# Side-chain swaps in a minibinder against a bacterial alpha/beta fold hydrolase

The target was a bacterial alpha/beta fold hydrolase.

Target sequence: MAAAAAGPAMAADGDRRAFLIKNFALENGKVLPEAKVMYATYGTLNSARDNVVLLPSHYMADAHGYEWLIGPGKALDPKKYFMVATELFGNGKSSSPSNTPAPFDGPRFPVTSIRDNVAAVHRLLGDALGVRHLRAIVGFSMGGEQAFQWAVTYPDFMDRIVVTS

Starting binder sequence: MSIFKEFGKFANSIIPMTKELREYKKKLPKNPSDEQLDKLYDLMDKYSKNEKSPSPSILDFID

All structures and outcomes below were predicted computationally, and none was tested by experiment.

## I14V

The first candidate shortened Ile14, on the binder's strand. Its original contacts were unknown because the starting design could not be placed reliably on the target. Predicted binding improved, and I14V was carried forward. Val14 packed against the target's Val162. Valine suits a strand, but this contact alone did not explain why it outperformed isoleucine.

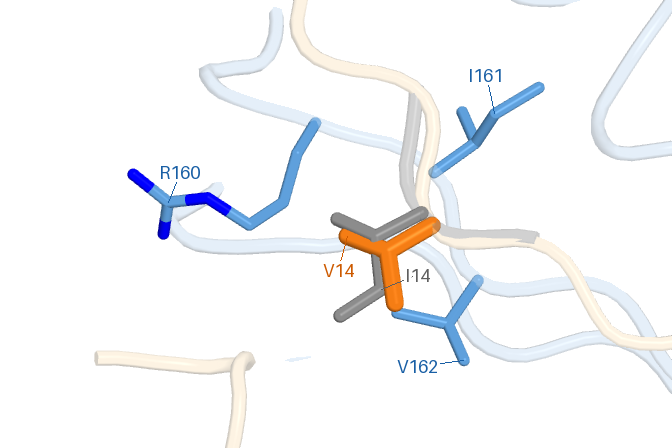
I14V beside target Arg160, Ile161 and Val162, with the old side chain gray, the new one orange and target residues blue. Here and below, any dashes link polar atoms that lie close in one sampled model; the description keeps to bonds found in a majority of the models.

## S13D+M17S+F61V

Binder Ser13 and Met17 made backbone hydrogen bonds to target Val163 and Asp159, respectively. Met17 also packed against Ala151, Met158 and Asp159, while binder Phe61 grazed Arg160. With these swaps, the binder was predicted to bind much more loosely. No reliable pose remained. Lost methionine packing and aspartate's poor fit in strands were both plausible causes.

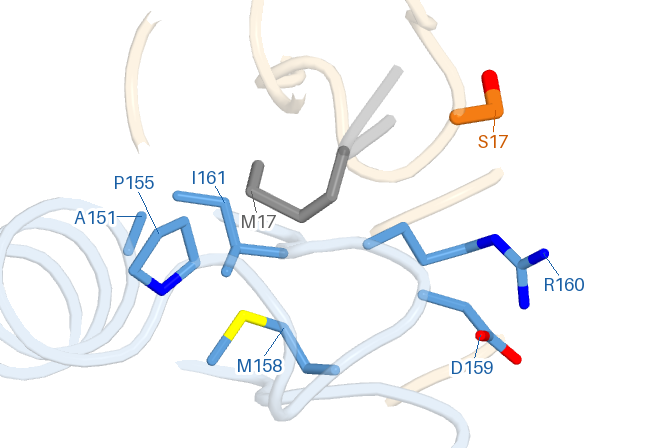
M17S near target Ala151, Met158 and Asp159, with the variant overlaid on the earlier pose.

## F4V+P56I+D63E

Binder Phe4 rested on target Glu145, Pro56 lay against Trp68 and Leu69, and Asp63 formed a salt bridge with Lys80 and a hydrogen bond with Tyr81. Carrying these swaps, the binder fell behind the best design so far in predicted binding. Ile56 preserved its packing, and Glu63 kept the salt bridge but exchanged the Tyr81 bond for a backbone bond to Arg135. Val4, perhaps too short, lost steady contact, although binder Ile3 and Phe7 gained packing.

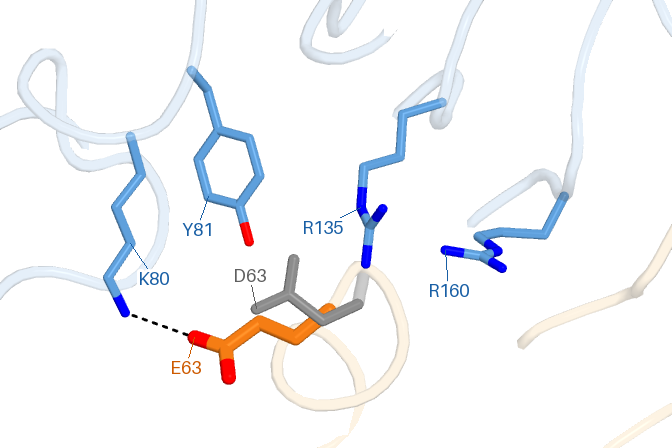
D63E among target Lys80, Tyr81, Arg135 and Arg160.

## V14L+I58W

Binder Val14 and Ile58 both packed against target Val162. Relative to the best design so far, the pair of swaps weakened the predicted interaction. The pose became uncertain. Tryptophan may have crowded the shared site, but its effect could not be separated from that of leucine.

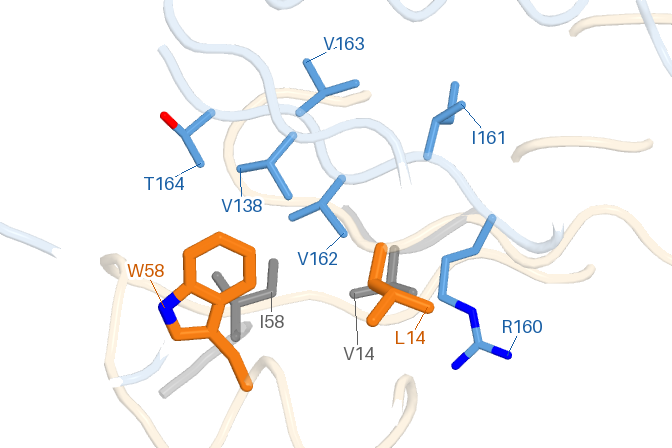
V14L+I58W near target Val138, Arg160 and Val162.

## F7Y+R22P

Binder Phe7 covered target Gly144 and Glu145. Binder Arg22 packed against Pro155 and Asp156, formed a salt bridge with Asp156 and hydrogen-bonded to the backbone of Pro155 and Met158. Swapping in F7Y+R22P left a much weaker predicted binder. It had no dependable placement. Proline cannot supply arginine's bonds and may have distorted the binder's second helix, though the tyrosine could also have contributed.

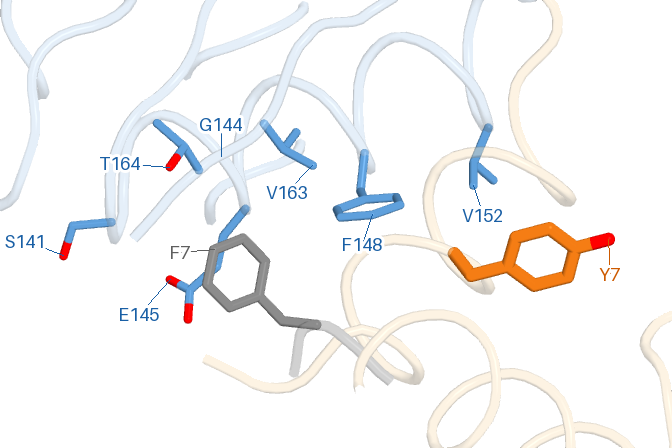
F7Y near target Gly144, Glu145 and Phe148, with the variant overlaid on the earlier pose.

## I15L+M17L+L40R

Binder Ile15 paired its backbone with target Ile161 and packed against it. Met17 lay on the target's Ala151, Met158 and Asp159, and Leu40 on its Val152. The complex bearing these swaps was predicted to be far looser than with the best design so far. Its arrangement was unresolved. The leucines may have fitted poorly, or arginine may have brought charge into a nonpolar contact.

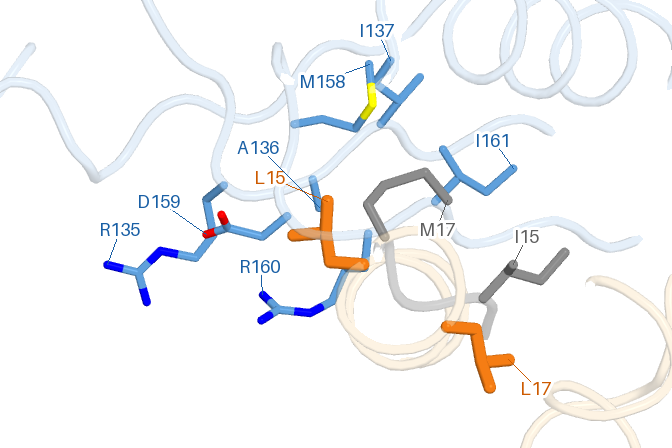
I15L+M17L near target Met158, Asp159 and Ile161, with the variant overlaid on the earlier pose.

## F4N+R22D

Binder Phe4 touched target Glu145, and Arg22 bonded to the target loop around Asp156. In predicted binding, this candidate was severely impaired. No credible pose emerged. Asparagine removed an aromatic surface, and aspartate was probably too short to replace arginine beside an acidic loop.

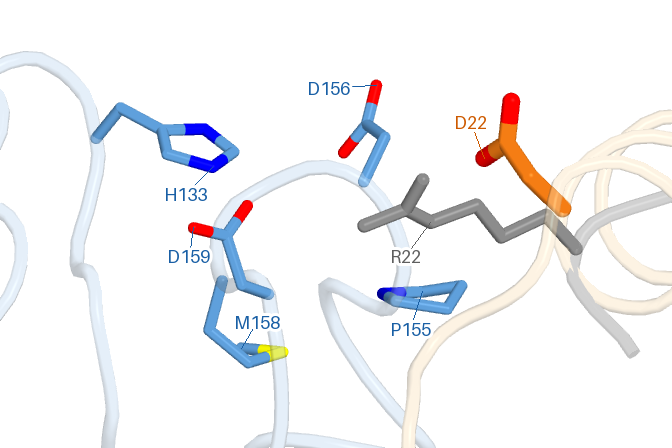
R22D near target Pro155, Asp156 and Asp159.

## F10Y

Binder Phe10, in the first helix, packed against target Phe148. With F10Y, the binder was expected to hold the target more loosely. It could no longer be placed with confidence. Because only a hydroxyl was added, the result suggested that this aromatic contact had no room or partner for a polar group.

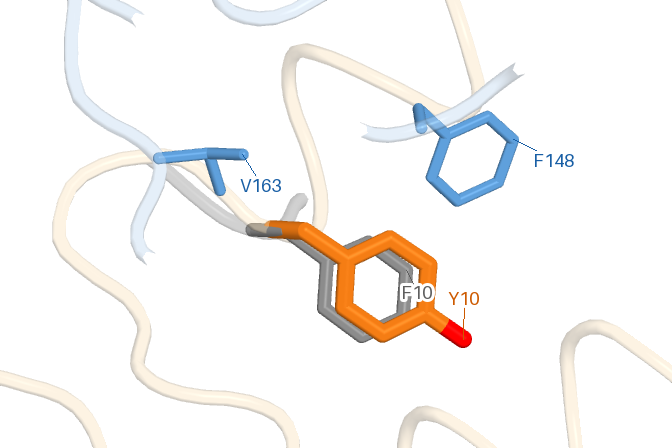
F10Y beside target Phe148 and Val163.

## I15F+F61R

Binder Ile15 lay along target Ile161, and Phe61 only brushed target Arg160. Carrying both swaps, the binder was far inferior to the best design so far in predicted binding. The pose was indeterminate. A ring at position 15 may have disturbed strand pairing, and Arg61 may have been repelled by Arg160.

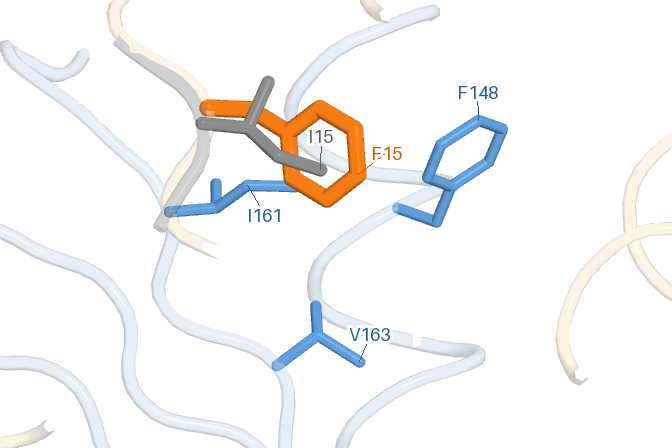
I15F near target Phe148, Ile161 and Val163.

## F4K+F10Y+S13I

Binder Phe4, Phe10 and Ser13 contacted target Glu145, Phe148 and Val163, respectively. Against the best design so far, these swaps made the modelled interaction weaker. No trustworthy pose was found. F10Y had been unfavorable alone and could have accounted for this, leaving the other swaps unresolved.

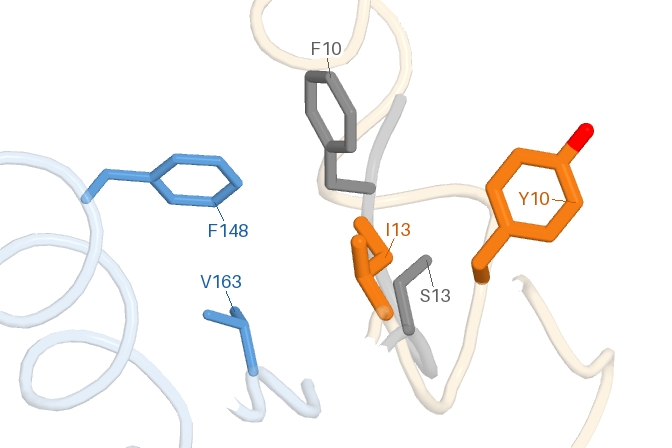
F10Y+S13I beside target Phe148 and Val163.

## S13V+V14L+L59F

Binder Ser13 and Val14 met target Val163 and Val162, while binder Leu59 nestled among Leu69, Ala75, Val138 and Val162. Introducing the three swaps gave a much weaker predicted binder. Its position was uncertain. All three enlarged a side chain, so crowding was possible, but no single cause could be assigned.

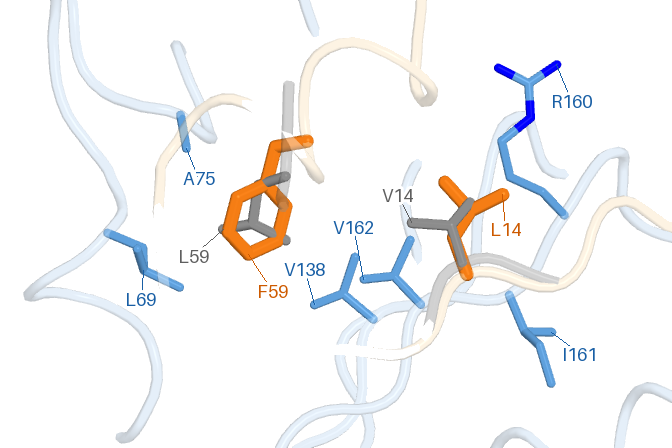
V14L+L59F near target Leu69, Ala75, Val138 and Val162.

## F4Y+K25M+D60N

Binder Phe4 rested on target Glu145 and Lys25 on target Pro155, while Asp60 had no consistent contact. The resulting complex was predicted to be far tighter than with the best design so far, and all three swaps were carried forward.

Tyr4 packed against the target's Ile114, Glu145, Phe148 and Gln149 and hydrogen-bonded to Gln149. Met25 extended across Ala151, Val152 and Pro155, a nonpolar patch suited to an uncharged, flexible chain. Asn60 remained out of steady contact. Elsewhere, binder Ile3 and Phe7 gained packing on target Val152 and Val163, while binder Leu40 and Leu59 lost it on Val152 and Val162. Tyr4 and Met25 probably drove the gain, although neither was tested alone.

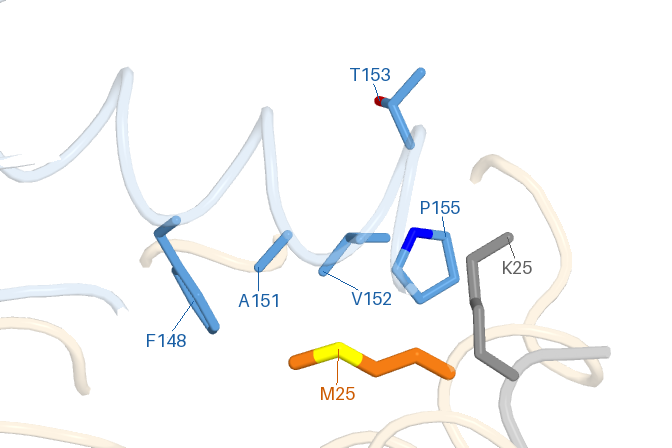
K25M beside target Ala151, Val152 and Pro155.

## P16T+R22E

Binder Pro16 skimmed target Asp159 and Arg160. Arg22 packed against target Pro155, formed a salt bridge with Asp156 and bonded to the backbone of Asp156 and Met158. Predicted binding was essentially unchanged, and the swaps were not kept. Thr16 stayed peripheral, and Glu22 packed against Pro155 and Asp156 without arginine's bonds. New packing by binder Lys26 on Asp156 and Leu59 on Val162 may have compensated. A positive charge at position 22 was apparently not essential.

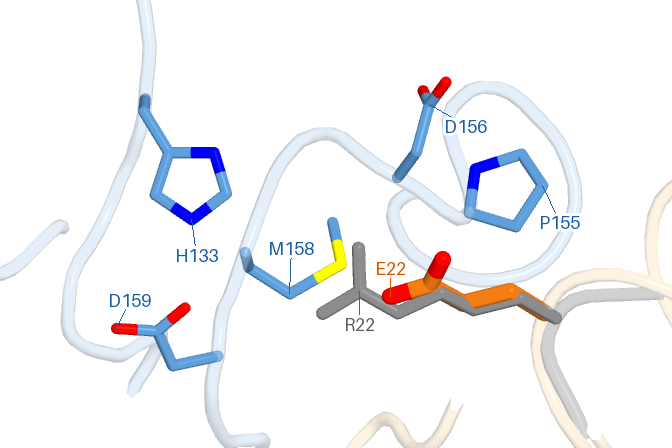
R22E near target Pro155, Asp156 and Met158.

## R22Y+M25F

Binder Arg22 bonded to target Asp156 and Met158, and Met25 covered Ala151, Val152 and Pro155. With both made aromatic, the binder was predicted to bind more loosely. Phe25 additionally reached target Phe148, but Tyr22 offered only packing, and binder Lys26 lost its salt bridge to Asp156. The extra nonpolar contact seemingly did not offset the lost polar ones.

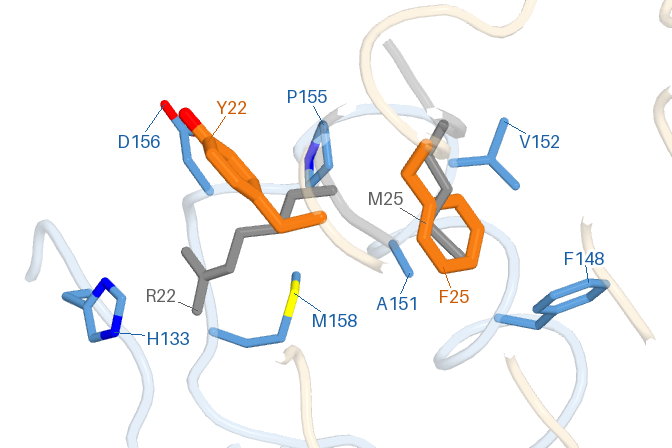
R22Y+M25F near target Phe148, Val152, Pro155 and Asp156.

## R22N

This candidate changed only binder Arg22, the partner of target Pro155, Asp156 and Met158. Carrying R22N, the binder trailed the best design so far in predicted binding. Asn22 hydrogen-bonded to Asp156 and the Pro155 backbone and still packed against Pro155, but lost the salt bridge and the Met158 bond. Binder Lys30 gained a salt bridge to target Glu27. Since glutamate had been tolerated alongside P16T, reach and flexibility may have mattered more than charge.

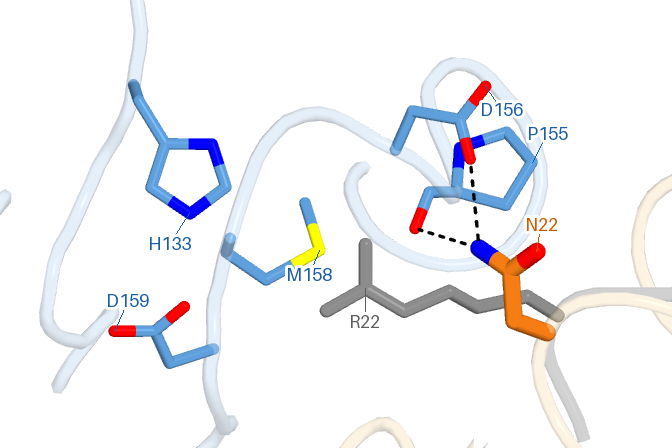
R22N near target Pro155, Asp156 and Met158.

## I3T+L59D

Binder Ile3 packed against target Phe148 and Val152, and Leu59 against Leu69, Ala75, Leu76 and Val138. Relative to the best design so far, the predicted interaction was neither stronger nor weaker, and the swaps were set aside. Asp59 merely grazed target Lys74 and Ala75, and binder Tyr4 lost its Gln149 bond. Binder Ser2 and the Thr3 backbone gained hydrogen bonds to Glu145, while Tyr4 and Leu28 picked up Val152. This rearrangement may have balanced the lost packing.

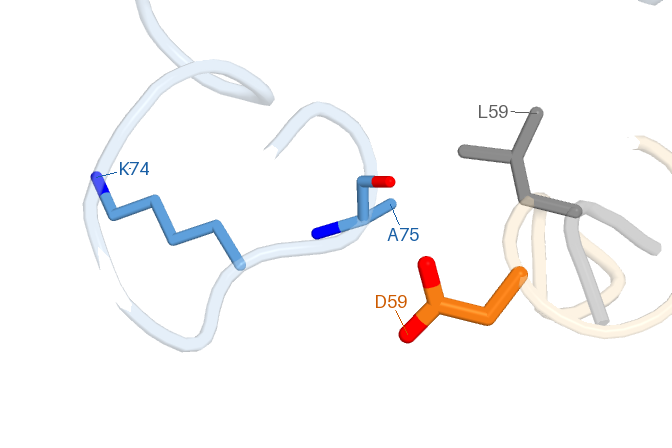
L59D near target Lys74 and Ala75, with the old binder overlaid on the new pose.

## Y4E+F7R+K30L

Binder Tyr4 packed around target Phe148 and bonded to Gln149, Phe7 spanned Gly144, Glu145, Phe148 and Val163, and Lys30 lay against the like-charged Arg115. Swapping in all three left a weaker predicted binder. Arg7 formed a salt bridge with Glu145 but lost Gly144 and Val163, Glu4 made no lasting contact, and Leu30 scarcely reached Arg115. Lost packing probably outweighed the better charge pairing.

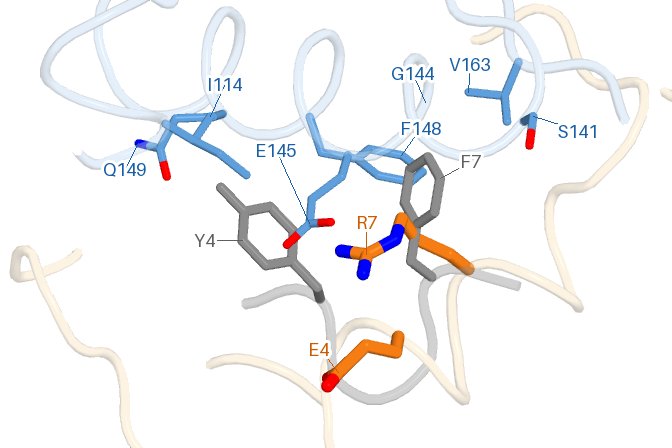
Y4E+F7R near target Glu145, Phe148 and Gln149.

## F7L+V14L

Binder Phe7 lay on target Gly144, Glu145, Phe148 and Val163, and Val14 on target Arg160 and Val162. The complex was predicted to be tighter than with the best design so far, and both swaps were kept. Each leucine retained its predecessor's partners, and binder Leu59 regained Val162. A subtly better fit was possible, but the contacts explained little. V14L had appeared in two unfavorable candidates, so their other swaps or the earlier background probably mattered.

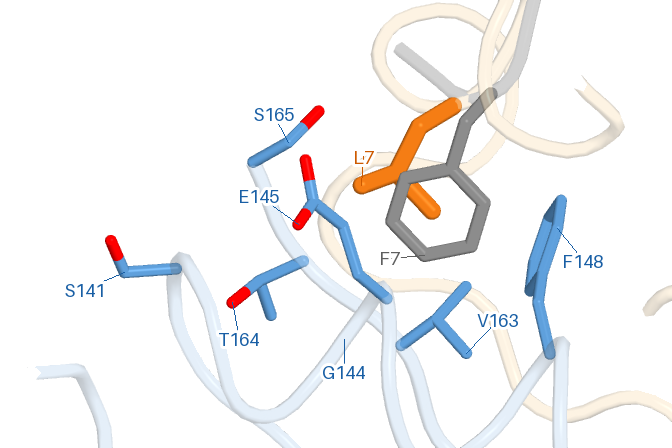
F7L near target Gly144, Glu145, Phe148 and Val163.

## The final design and the target's preferences

The best design overall carried F4Y+F7L+I14L+K25M+D60N. It had a confidently modelled interface and far better predicted binding than the start.

Final binder sequence: MSIYKELGKFANSLIPMTKELREYMKKLPKNPSDEQLDKLYDLMDKYSKNEKSPSPSILNFID

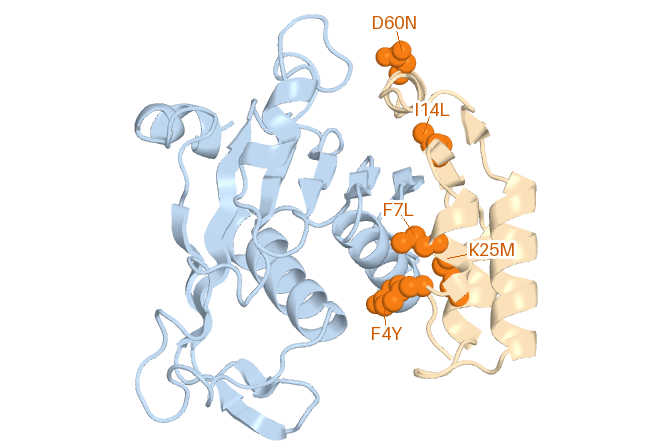
The final complex, with the target pale blue, the binder pale orange and side chains changed from the start as orange spheres.

The predictions favored a binder strand, residues 12 to 15, paired with the target strand at Ile161 to Val163, with leucine or valine at position 14. Ile15 and Met17 packed alongside, and every candidate replacing either lost ground, although always with other swaps present.

On the target helix from Gly144 to Val152, the predictions favored uncharged packing from binder Tyr4, Leu7, Phe10 and Met25, with the Tyr4 hydroxyl bonding to target Gln149. The acidic target loop at Asp156 and Asp159 suited long polar chains, binder Arg22 and Lys26. At the binder's C-terminal end, Leu59 filled a nonpolar site and Asp63 paired with target Lys80, though Leu59 proved replaceable in one combination.

The clearest swaps to avoid were F10Y and R22N, each unfavorable alone. Combined swaps also argued, less directly, against small or charged residues at binder position 4, proline or aspartate at 22, and bulky aromatics at 15, 58 or 59.